# Fitting a nanobody to a DUF1893 domain-containing protein

A tryptophan, the only one in its chain, marked the site on the target, a DUF1893 domain-containing protein from a Synergistaceae bacterium. It lay on a strand, with a helix and loops nearby. All structures and binding effects described here were computed, and only experiments could confirm them.

Target sequence: MMVKDELTVPNDVIQRARSIIAAGEAGCILIKDGHITDIEKGRGLSPLMGLYRKKGNKLEGAFVVDKVVGKAAAMLCVCAGAKGVFAELISLPAAEYLKDRRIPRSWAELSVNIKNRQGDGICPMESSVLDEEDPQAGLKKICDTLEKIKKLETIKEL

Starting nanobody: QVQLVESGGGLVQAGDSLRLSCAASGRTSSNYLEGWFRQALGKEREFVAVINSSGSSTYYTDSVKGRFTISRDNAKNTVYLQMNSLKPEDTAVYYCARQEPGRRPGTDVVDIFDYWGQGTQVTVSS

Predicted starting complex, target first:
């Protein structure tokens, strides 16, 4: 099973990025022009959002290798102009969203939904965008949800 | 080994409802996906709906959201597709499929499914 001819990322570079993530050394890796250009630590959506917000939007034109890709991450990739995605775990909404936007994607494992921390429901980030199709509206919901999560975590630490 | 048998297809008029059933034989782990796909004449097989083994998670392709409902009865080892407000463009052979636990690399949702039924024809006349 191969990506289309339009995607020129060598498989060995993708596998190397996967090994780095599997070793716990990154949460997200960018590949441009067949080379790893960025290695970001962190969990959830943080590494991807950081790369988007950095000077010059590093996601534009990049092939993204990430551990977990839900619909929120997929929408961010579309907003940012990413050229492709590999995910160790992808959600069905994410896979279909990227397909509909003609962004090549592949995965090691697919799940129906991304679960929350407790494992008993849908991840709040995923829930916030499940019914949203517009990438820019999705980005706003993502940002709003990240702020809510940060506020809740601050309260718990008190 | 899992075997899947679809039933409930037929010829109906636009606006009608149908319920498809997928009976599975053979028991597997508690951590599998089941779904419905369809293939219209001259087109590739496409995803319709999926449900996990507990029934707690479902997902639908956009063209059927609000009209189709996937459900399961684990006592009967059966998955259902309730199809309401049928349209001529829903005409297709409908396939039930099951993905067994394990890593399933892929680039298309169709590719992750291990077992397939023989299909049941649904024809919606205008």
């Amino acid at each position: 099973m191969m990506v289309k001819d339009e995607l020129t990322v060598p498989n060995d570079v993708i596998q190397r990025a996967r090994s780095i993530i599997a070793a716990g050394e990154a949460g997200c890796i960018l590949i441009k022009d067949g080379h790893i250009t960025d290695i970001e630590k962190g969990r959830g959506l943080s590494p991807l959002m950081g790369l988007y917000r950095k000077k010059g939007n590093k996601l534009e034109g990049a092939f993204v290798v990430d551990k977990v890709v839900g619909k929120a991450a997929a929408m961010l990739c579309v907003c940012a102009g990413a050229k492709g995605v590999f995910a160790e775990l992808i959600s069905l909404p994410a896979a279909e969203y990227l397909k509909d936007r003609r962004i090549p994607r592949s995965w090691a494992e697919l799940s129906v939904n991304i679960k929350n921390r407790q494992g008993d429901g849908i991840c709040p980030m995923e829930s916030s965008v499940l019914d949203e199709e517009d990438p820019q509206a999705g980005l706003k919901k993502i940002c709003d949800t990240l702020e809510k999560i940060k506020k809740l975590e601050t309260i718990k630490e008190l | 080994q899992v075997q899947l048998v679809e039933s409930g297809g037929g010829l109906v008029q636009a606006g009608d409802s149908l319920r498809l059933s997928c009976a599975a034989s053979g028991r597997t782990s508690s951590n599998y996906l089941e779904g419905w796909f369809r293939q219209a004449l001259g087109k590739e097989r496409e995803f319709v709906a999926v449900i996990n083994s507990s029934g707690s998670s479902t997902y639908y392709t956009d063209s059927v959201k609000g009209r189709f409902t996937i459900s399961r009865d684990n006592a009967k080892n059966t998955v259902y597709l309730q199809m309401n407000s049928l349209k001529p463009e829903d005409t297709a052979v409908y396939y039930c499929a099951r993905q067994e636990p394990g890593r399933r690399p892929g680039t298309d949702v169709v590719d992750i499914f291990d077992y397939w039924g023989q299909g049941t024809q649904v024809t919606v006349s205008s």

Numbering runs sequentially along each chain and follows no antibody scheme. In the starting model, binder CDR3 lay along that strand: G106 formed a backbone hydrogen bond with the tryptophan, target W107, while binder I112 rested against target W107 and L110. Binder F47, V50, Y59 and V109 gathered around target L92 on the helix. Each design was made from, and compared with, the best one so far, called the baseline.

## 1. Y59F, R104L, G106D and V109P

The design combining Y59F, R104L, G106D and V109P ranked far lower than the start. No reliable pose emerged, so its contacts were unknown. Previously, binder R104 and G106 had made backbone hydrogen bonds with the target around W107, while Y59 and V109 covered target L92. Replacing a flexible glycine and adding a rigid proline may have distorted CDR3, but no single substitution could be blamed.

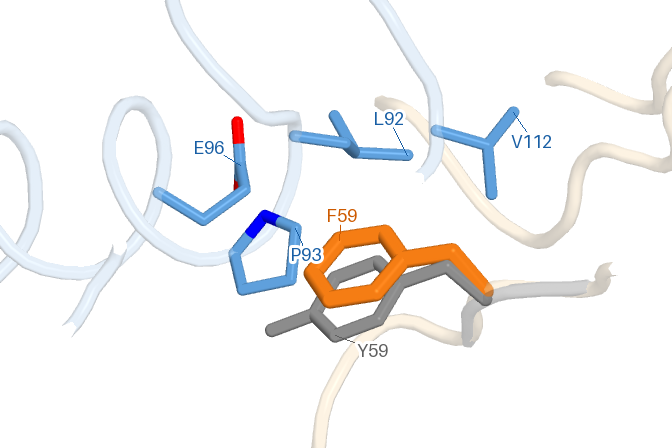
Y59F laid onto the earlier pose, with the old side chain gray, the new one orange, and target L92, P93, E96 and V112 blue. These views use one predicted model apiece and draw its polar contacts as dashes; the text follows the consensus of the predictions, so the two can differ.

## 2. G55D

G55D, in CDR2, ranked higher and became the baseline. The glycine had made no lasting contact, whereas the aspartate formed a salt bridge with K115 on a target loop. This pairing of opposite charges probably outweighed the packing that binder V50 and S57 lost against target V112.

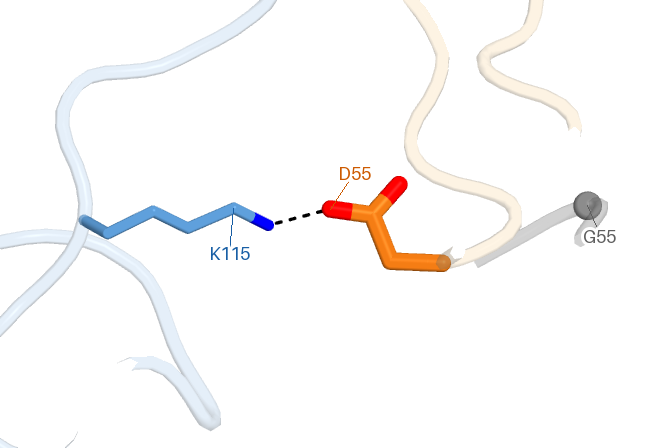
G55D beside target K115, with the old binder laid onto the new pose.

## 3. I112V

With I112V in CDR3, the design ranked higher, and the valine was carried forward. Both side chains lay against target W107 and L110, so the contacts did not explain the gain. Valine keeps isoleucine's branched, nonpolar character with one carbon fewer, and may simply have fitted more comfortably.

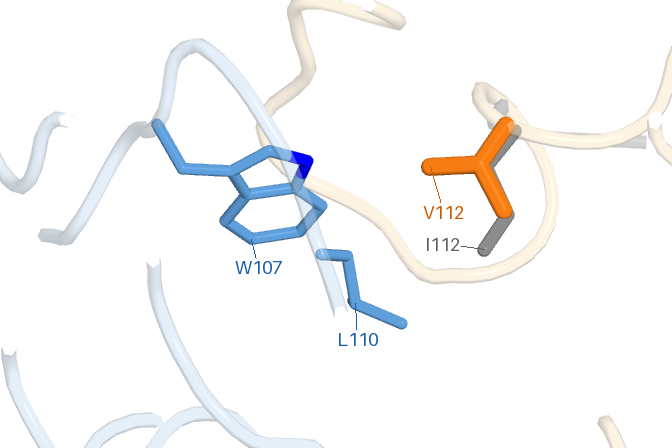
Binder I112V with target W107 and L110.

## 4. P105L and D108N

The CDR3 pair P105L and D108N ranked higher, and both entered the baseline. Binder P105 had only grazed target W107 and A108; the longer leucine settled against target F86 and A108, plausibly burying more nonpolar surface. Binder position 108 remained peripheral after losing its charge. Elsewhere, binder V109 reached target L110, and binder R104 lost its backbone hydrogen bond to target W107. Leucine seemed the likelier contributor, though this design did not separate the two.

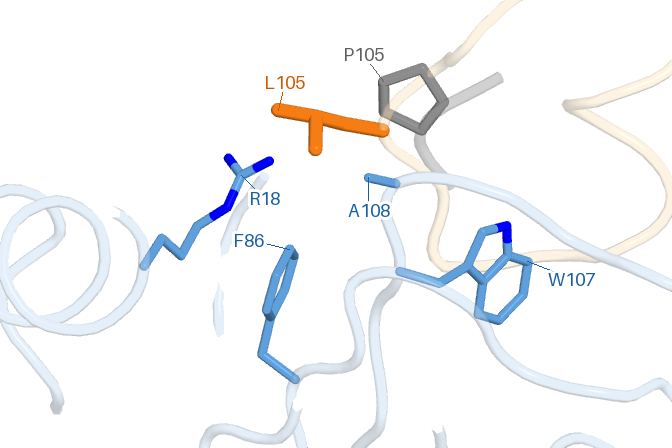
P105L among target R18, F86, W107 and A108.

## 5. N52S and P101S

N52S in CDR2 with P101S in CDR3 ranked about level with the baseline, which was retained. Serine at binder position 52 brushed target V112 as lightly as asparagine had, and position 101 had no stable contact in either form. Neither substitution appeared to add or remove anything important.

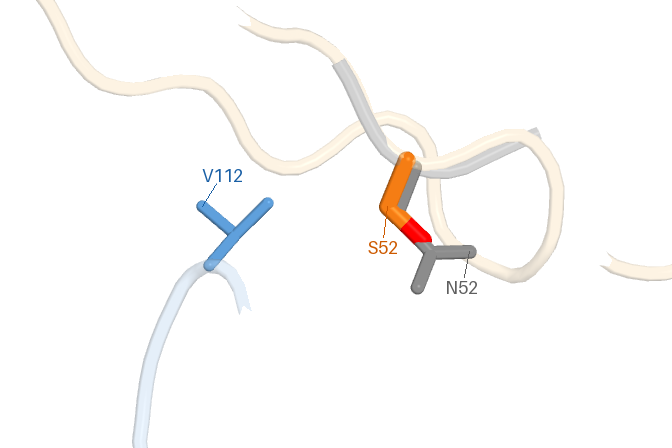
N52S near target V112.

## 6. Y59W and G106M

Introducing Y59W and G106M left the rank essentially unchanged, and neither was kept. In CDR2, tryptophan preserved the tyrosine's packing against target L92 and P93 and extended to L130. In CDR3, methionine retained the backbone hydrogen bond with target W107 and also leaned against that residue. Binder F47 and V109 gained packing too. The added contacts brought no evident benefit, perhaps because accommodating larger side chains carried its own cost.

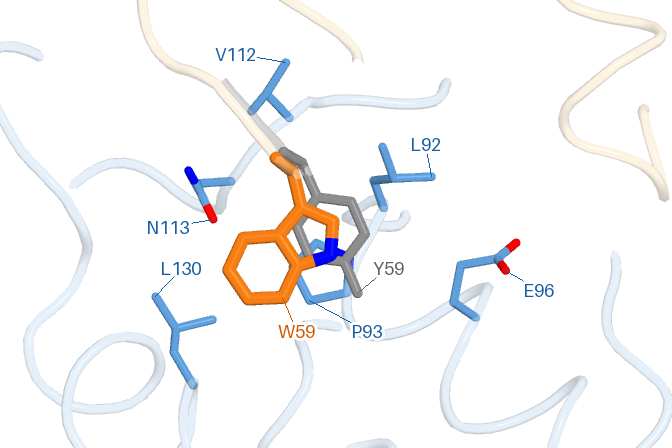
Y59W with target L92, P93, E96, V112, N113 and L130.

## 7. L33S, I51L, D55S and Y59H

Together, L33S, I51L, D55S and Y59H ranked far lower. Serine at binder position 55 gave up the salt bridge with target K115, and H59 held target P93 but lost L92. Binder S33, in CDR1, came against target V112, while L51 had no persistent contact. The nanobody also moved, separating its V50 from target L92 and its R103 from target E109. Lost charge pairing and poorer coverage of the helix were both plausible causes.

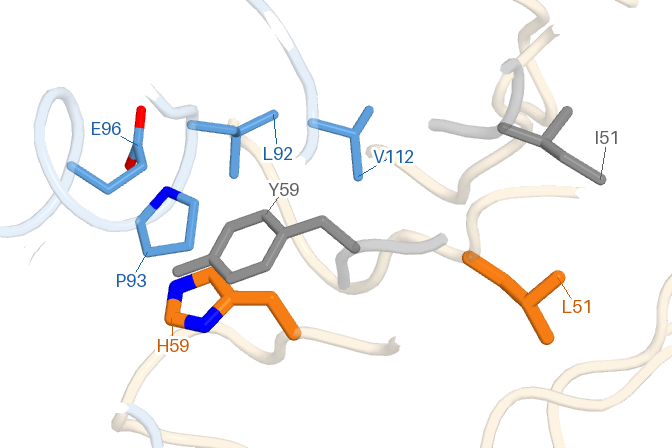
Y59H and I51L with target L92, P93, E96 and V112.

## 8. N52M, T58I, Y59M and V109Y

The design carrying N52M, T58I, Y59M and V109Y also ranked far lower. Binder V109 had nestled against target L92 and L110; in an altered pose, the tyrosine instead met target E96 and K99, hydrogen bonding to E96. Binder M59 still covered target L92 and P93 and added V112, while M52 and I58 stayed marginal. Tyrosine may have been too bulky for the valine's nonpolar niche, although losing the ring at position 59 could also have mattered.

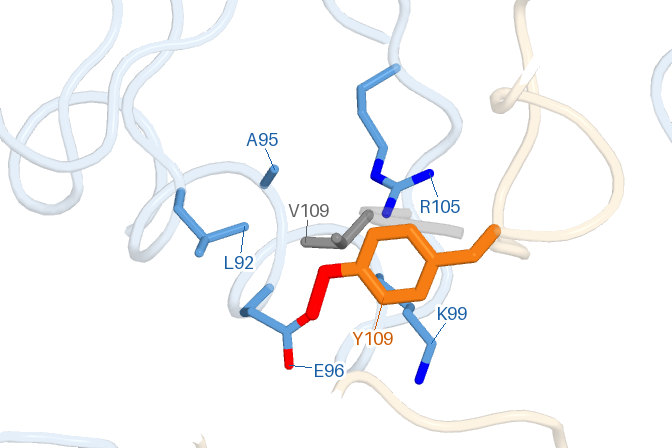
V109Y with target L92, A95, E96, K99 and R105, the old binder laid onto the new pose.

## 9. N52R and Y59F

N52R and Y59F, both in CDR2, ranked lower than the baseline. Phenylalanine maintained the contacts with target L92 and P93 and added E96. Arginine merely skimmed target L110, S111 and V112, where asparagine had skimmed V112. An unpaired charge beside this largely nonpolar stretch could have been costly, but the pair alone did not establish that.

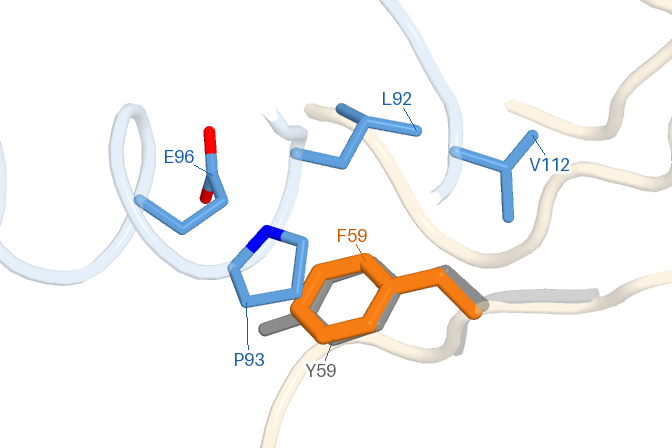
Y59F beside target L92, P93, E96 and V112.

## 10. I51P and Y59D

With I51P and Y59D, the nanobody ranked far lower. It could not be placed on the target with confidence, so any explanation was tentative. Aspartate put a short, charged group where a ring had covered target L92 and P93, near the acidic E96. Binder I51 had hardly met the target, but proline there could have disturbed the backbone supporting CDR2.

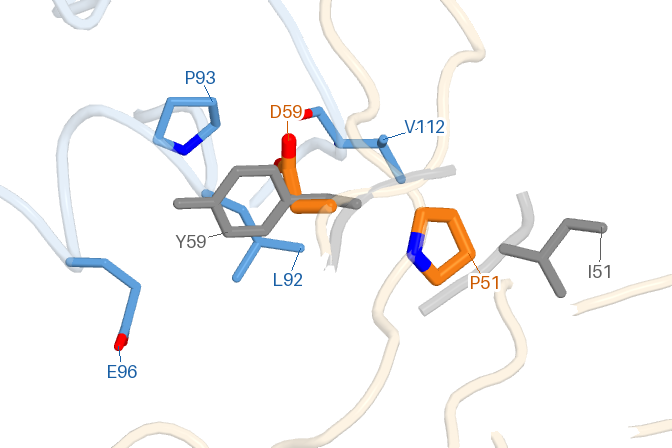
Y59D and I51P laid onto the earlier pose, with target L92, P93, E96 and V112.

## 11. S57G and Y59F

Pairing S57G with Y59F gave about the same rank, and the baseline stood. Glycine gave up most of the serine's contact with target V112, while phenylalanine again lay against target L92, P93 and E96. The tyrosine hydroxyl therefore seemed dispensable, which pointed to N52R as the likelier liability in design 9.

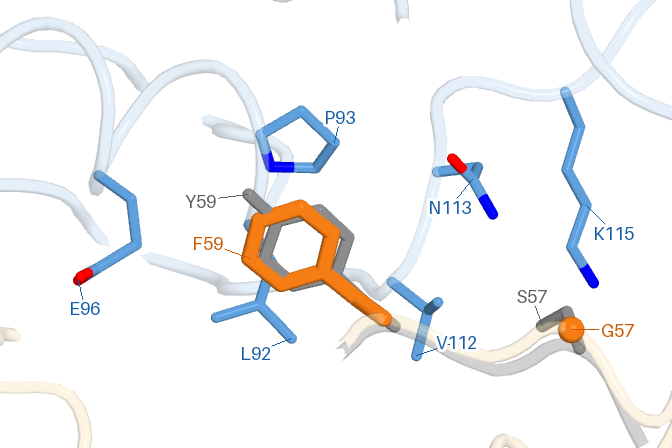
Y59F and S57G with target L92, P93, E96, V112, N113 and K115.

## 12. S56G

S56G made no appreciable difference to the rank and was not adopted. Neither serine nor glycine at this CDR2 position engaged the target consistently, even though the neighboring binder D55 formed a salt bridge. Adjacent loop residues can have very different roles.

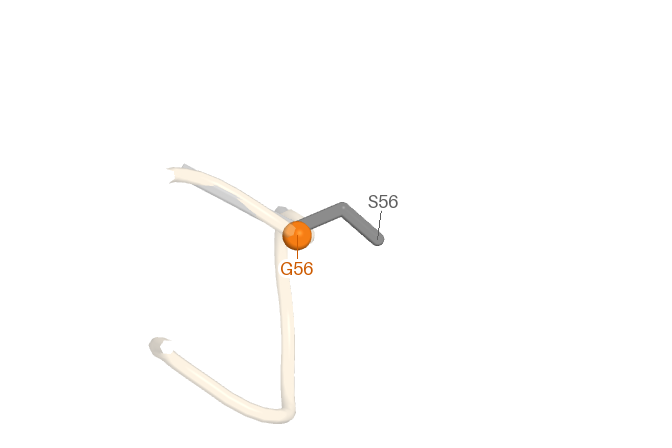
S56G, with no target residue near enough to be drawn.

## 13. Y59L

On its own, Y59L ranked far lower. Leucine still touched target L92 and P93, so the local contacts did not account for the drop. Elsewhere, binder V109 lost target L110, although binder L33 and F47 gained packing. Since designs with phenylalanine or tryptophan here could match the baseline, a broad aromatic face seemed to offer something that a branched hydrophobic side chain did not.

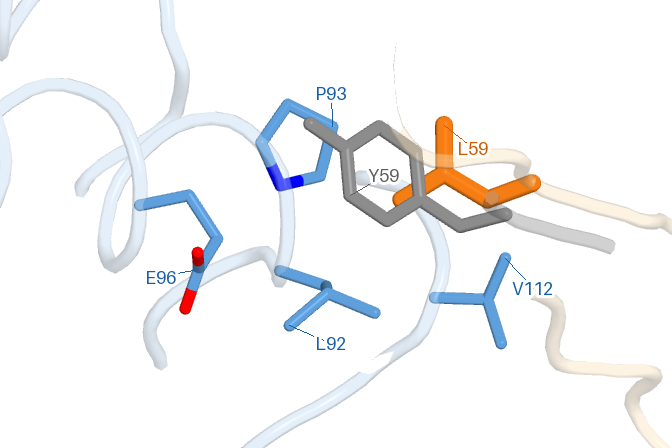
Y59L with target L92, P93, E96 and V112.

## 14. S29F, Q99L, G102N and R103N

The combination of S29F, Q99L, G102N and R103N ranked higher, and all four passed into the baseline. In CDR3, L99 packed against target L110, which glutamine had not steadily reached. Replacing binder R103 removed salt bridges with target E88 and E109, but also a likely repulsion from target R18. Binder F29, N102 and N103 made no sustained contact, and R104 lost its backbone hydrogen bond with target A108. New nonpolar packing and less repulsion may both have helped, but neither was tested separately.

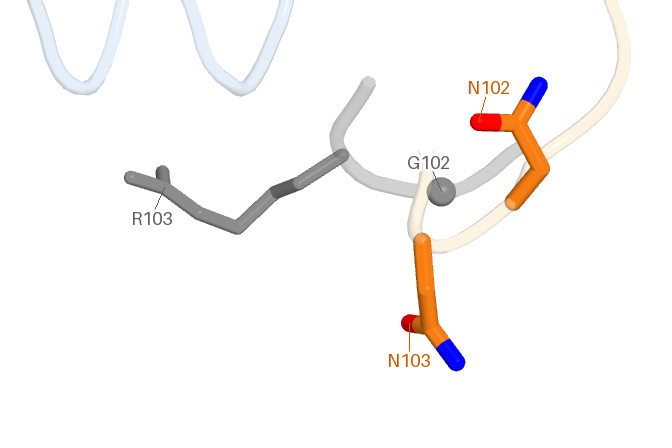
R103N and G102N, with the old binder laid onto the new pose and no target residue close enough to show.

## 15. S57T, L105I, T107I and D111W

S57T, L105I, T107I and D111W produced a design that ranked far lower. Its pose was too uncertain to interpret. In the baseline, binder L105 had rested on target F86 and A108, T107 had engaged target R105 and S106, and S57 had met target V112; D111 had no regular partner. Altered branching and extra bulk may have kept CDR3 from lying along the strand.

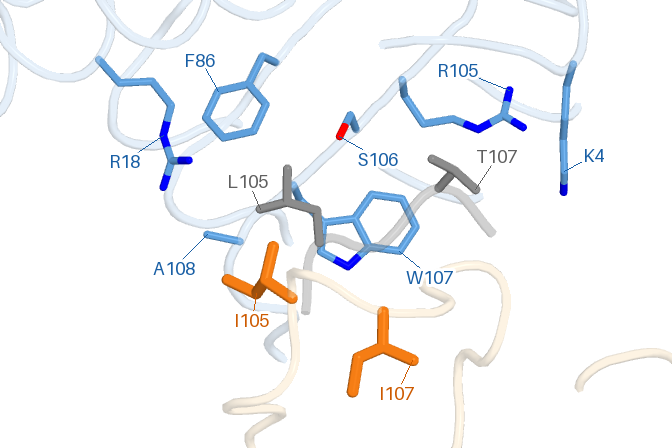
L105I and T107I laid onto the earlier pose, with target K4, R18, F86, R105, S106, W107 and A108.

## 16. L105P

L105P, a return to the starting residue, ranked far lower. Proline lost the packing against target F86 and only grazed W107 and A108. The effect spread: binder L33 and L99 lost target L110, and S57 lost target V112, which L33 now met. This single substitution supported the reading of design 4, suggesting that leucine both covered its own patch and helped seat the neighboring loops.

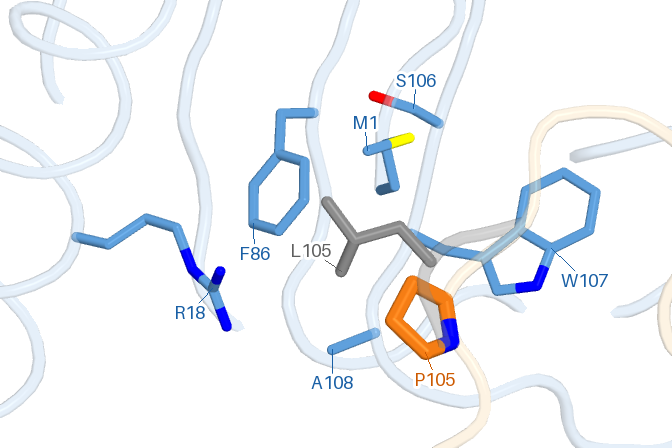
L105P with target M1, R18, F86, S106, W107 and A108.

## The final design and what the target favored

Design 14 was the best overall, ranking far higher than the start, with a confidently predicted interface. It carried S29F, G55D, Q99L, G102N, R103N, P105L, D108N and I112V.

Final nanobody: QVQLVESGGGLVQAGDSLRLSCAASGRTFSNYLEGWFRQALGKEREFVAVINSSDSSTYYTDSVKGRFTISRDNAKNTVYLQMNSLKPEDTAVYYCARLEPNNRLGTNVVDVFDYWGQGTQVTVSS

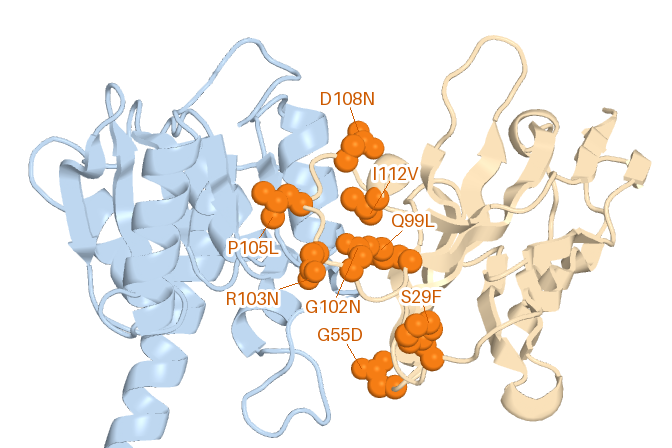
The whole final complex, with the target pale blue, the binder pale orange, and side chains that differ from the start as orange spheres.

The predictions favored nonpolar coverage of both helix and strands. At the helix, they called for a large aromatic residue at binder position 59 over target L92 and P93, supported by binder F47, V50 and a compact V109. At the strands, they favored leucine at binder position 105 against target F86 and A108, and valine at binder position 112 against target W107. Binder G106 and T107 supplied backbone hydrogen bonds, while L33 and L99 covered target L110. At the rim, an acidic residue at binder position 55 suited target K115.

The clearest things to avoid, by these predictions, were leucine in place of the ring at binder position 59 and proline at 105. Combined substitutions also cast doubt on arginine at 52, proline at 51 or 109, aspartate at 59 or 106, and tyrosine at 109. Predicted binding appeared to depend more on well-fitted side chains than on simply adding contacts.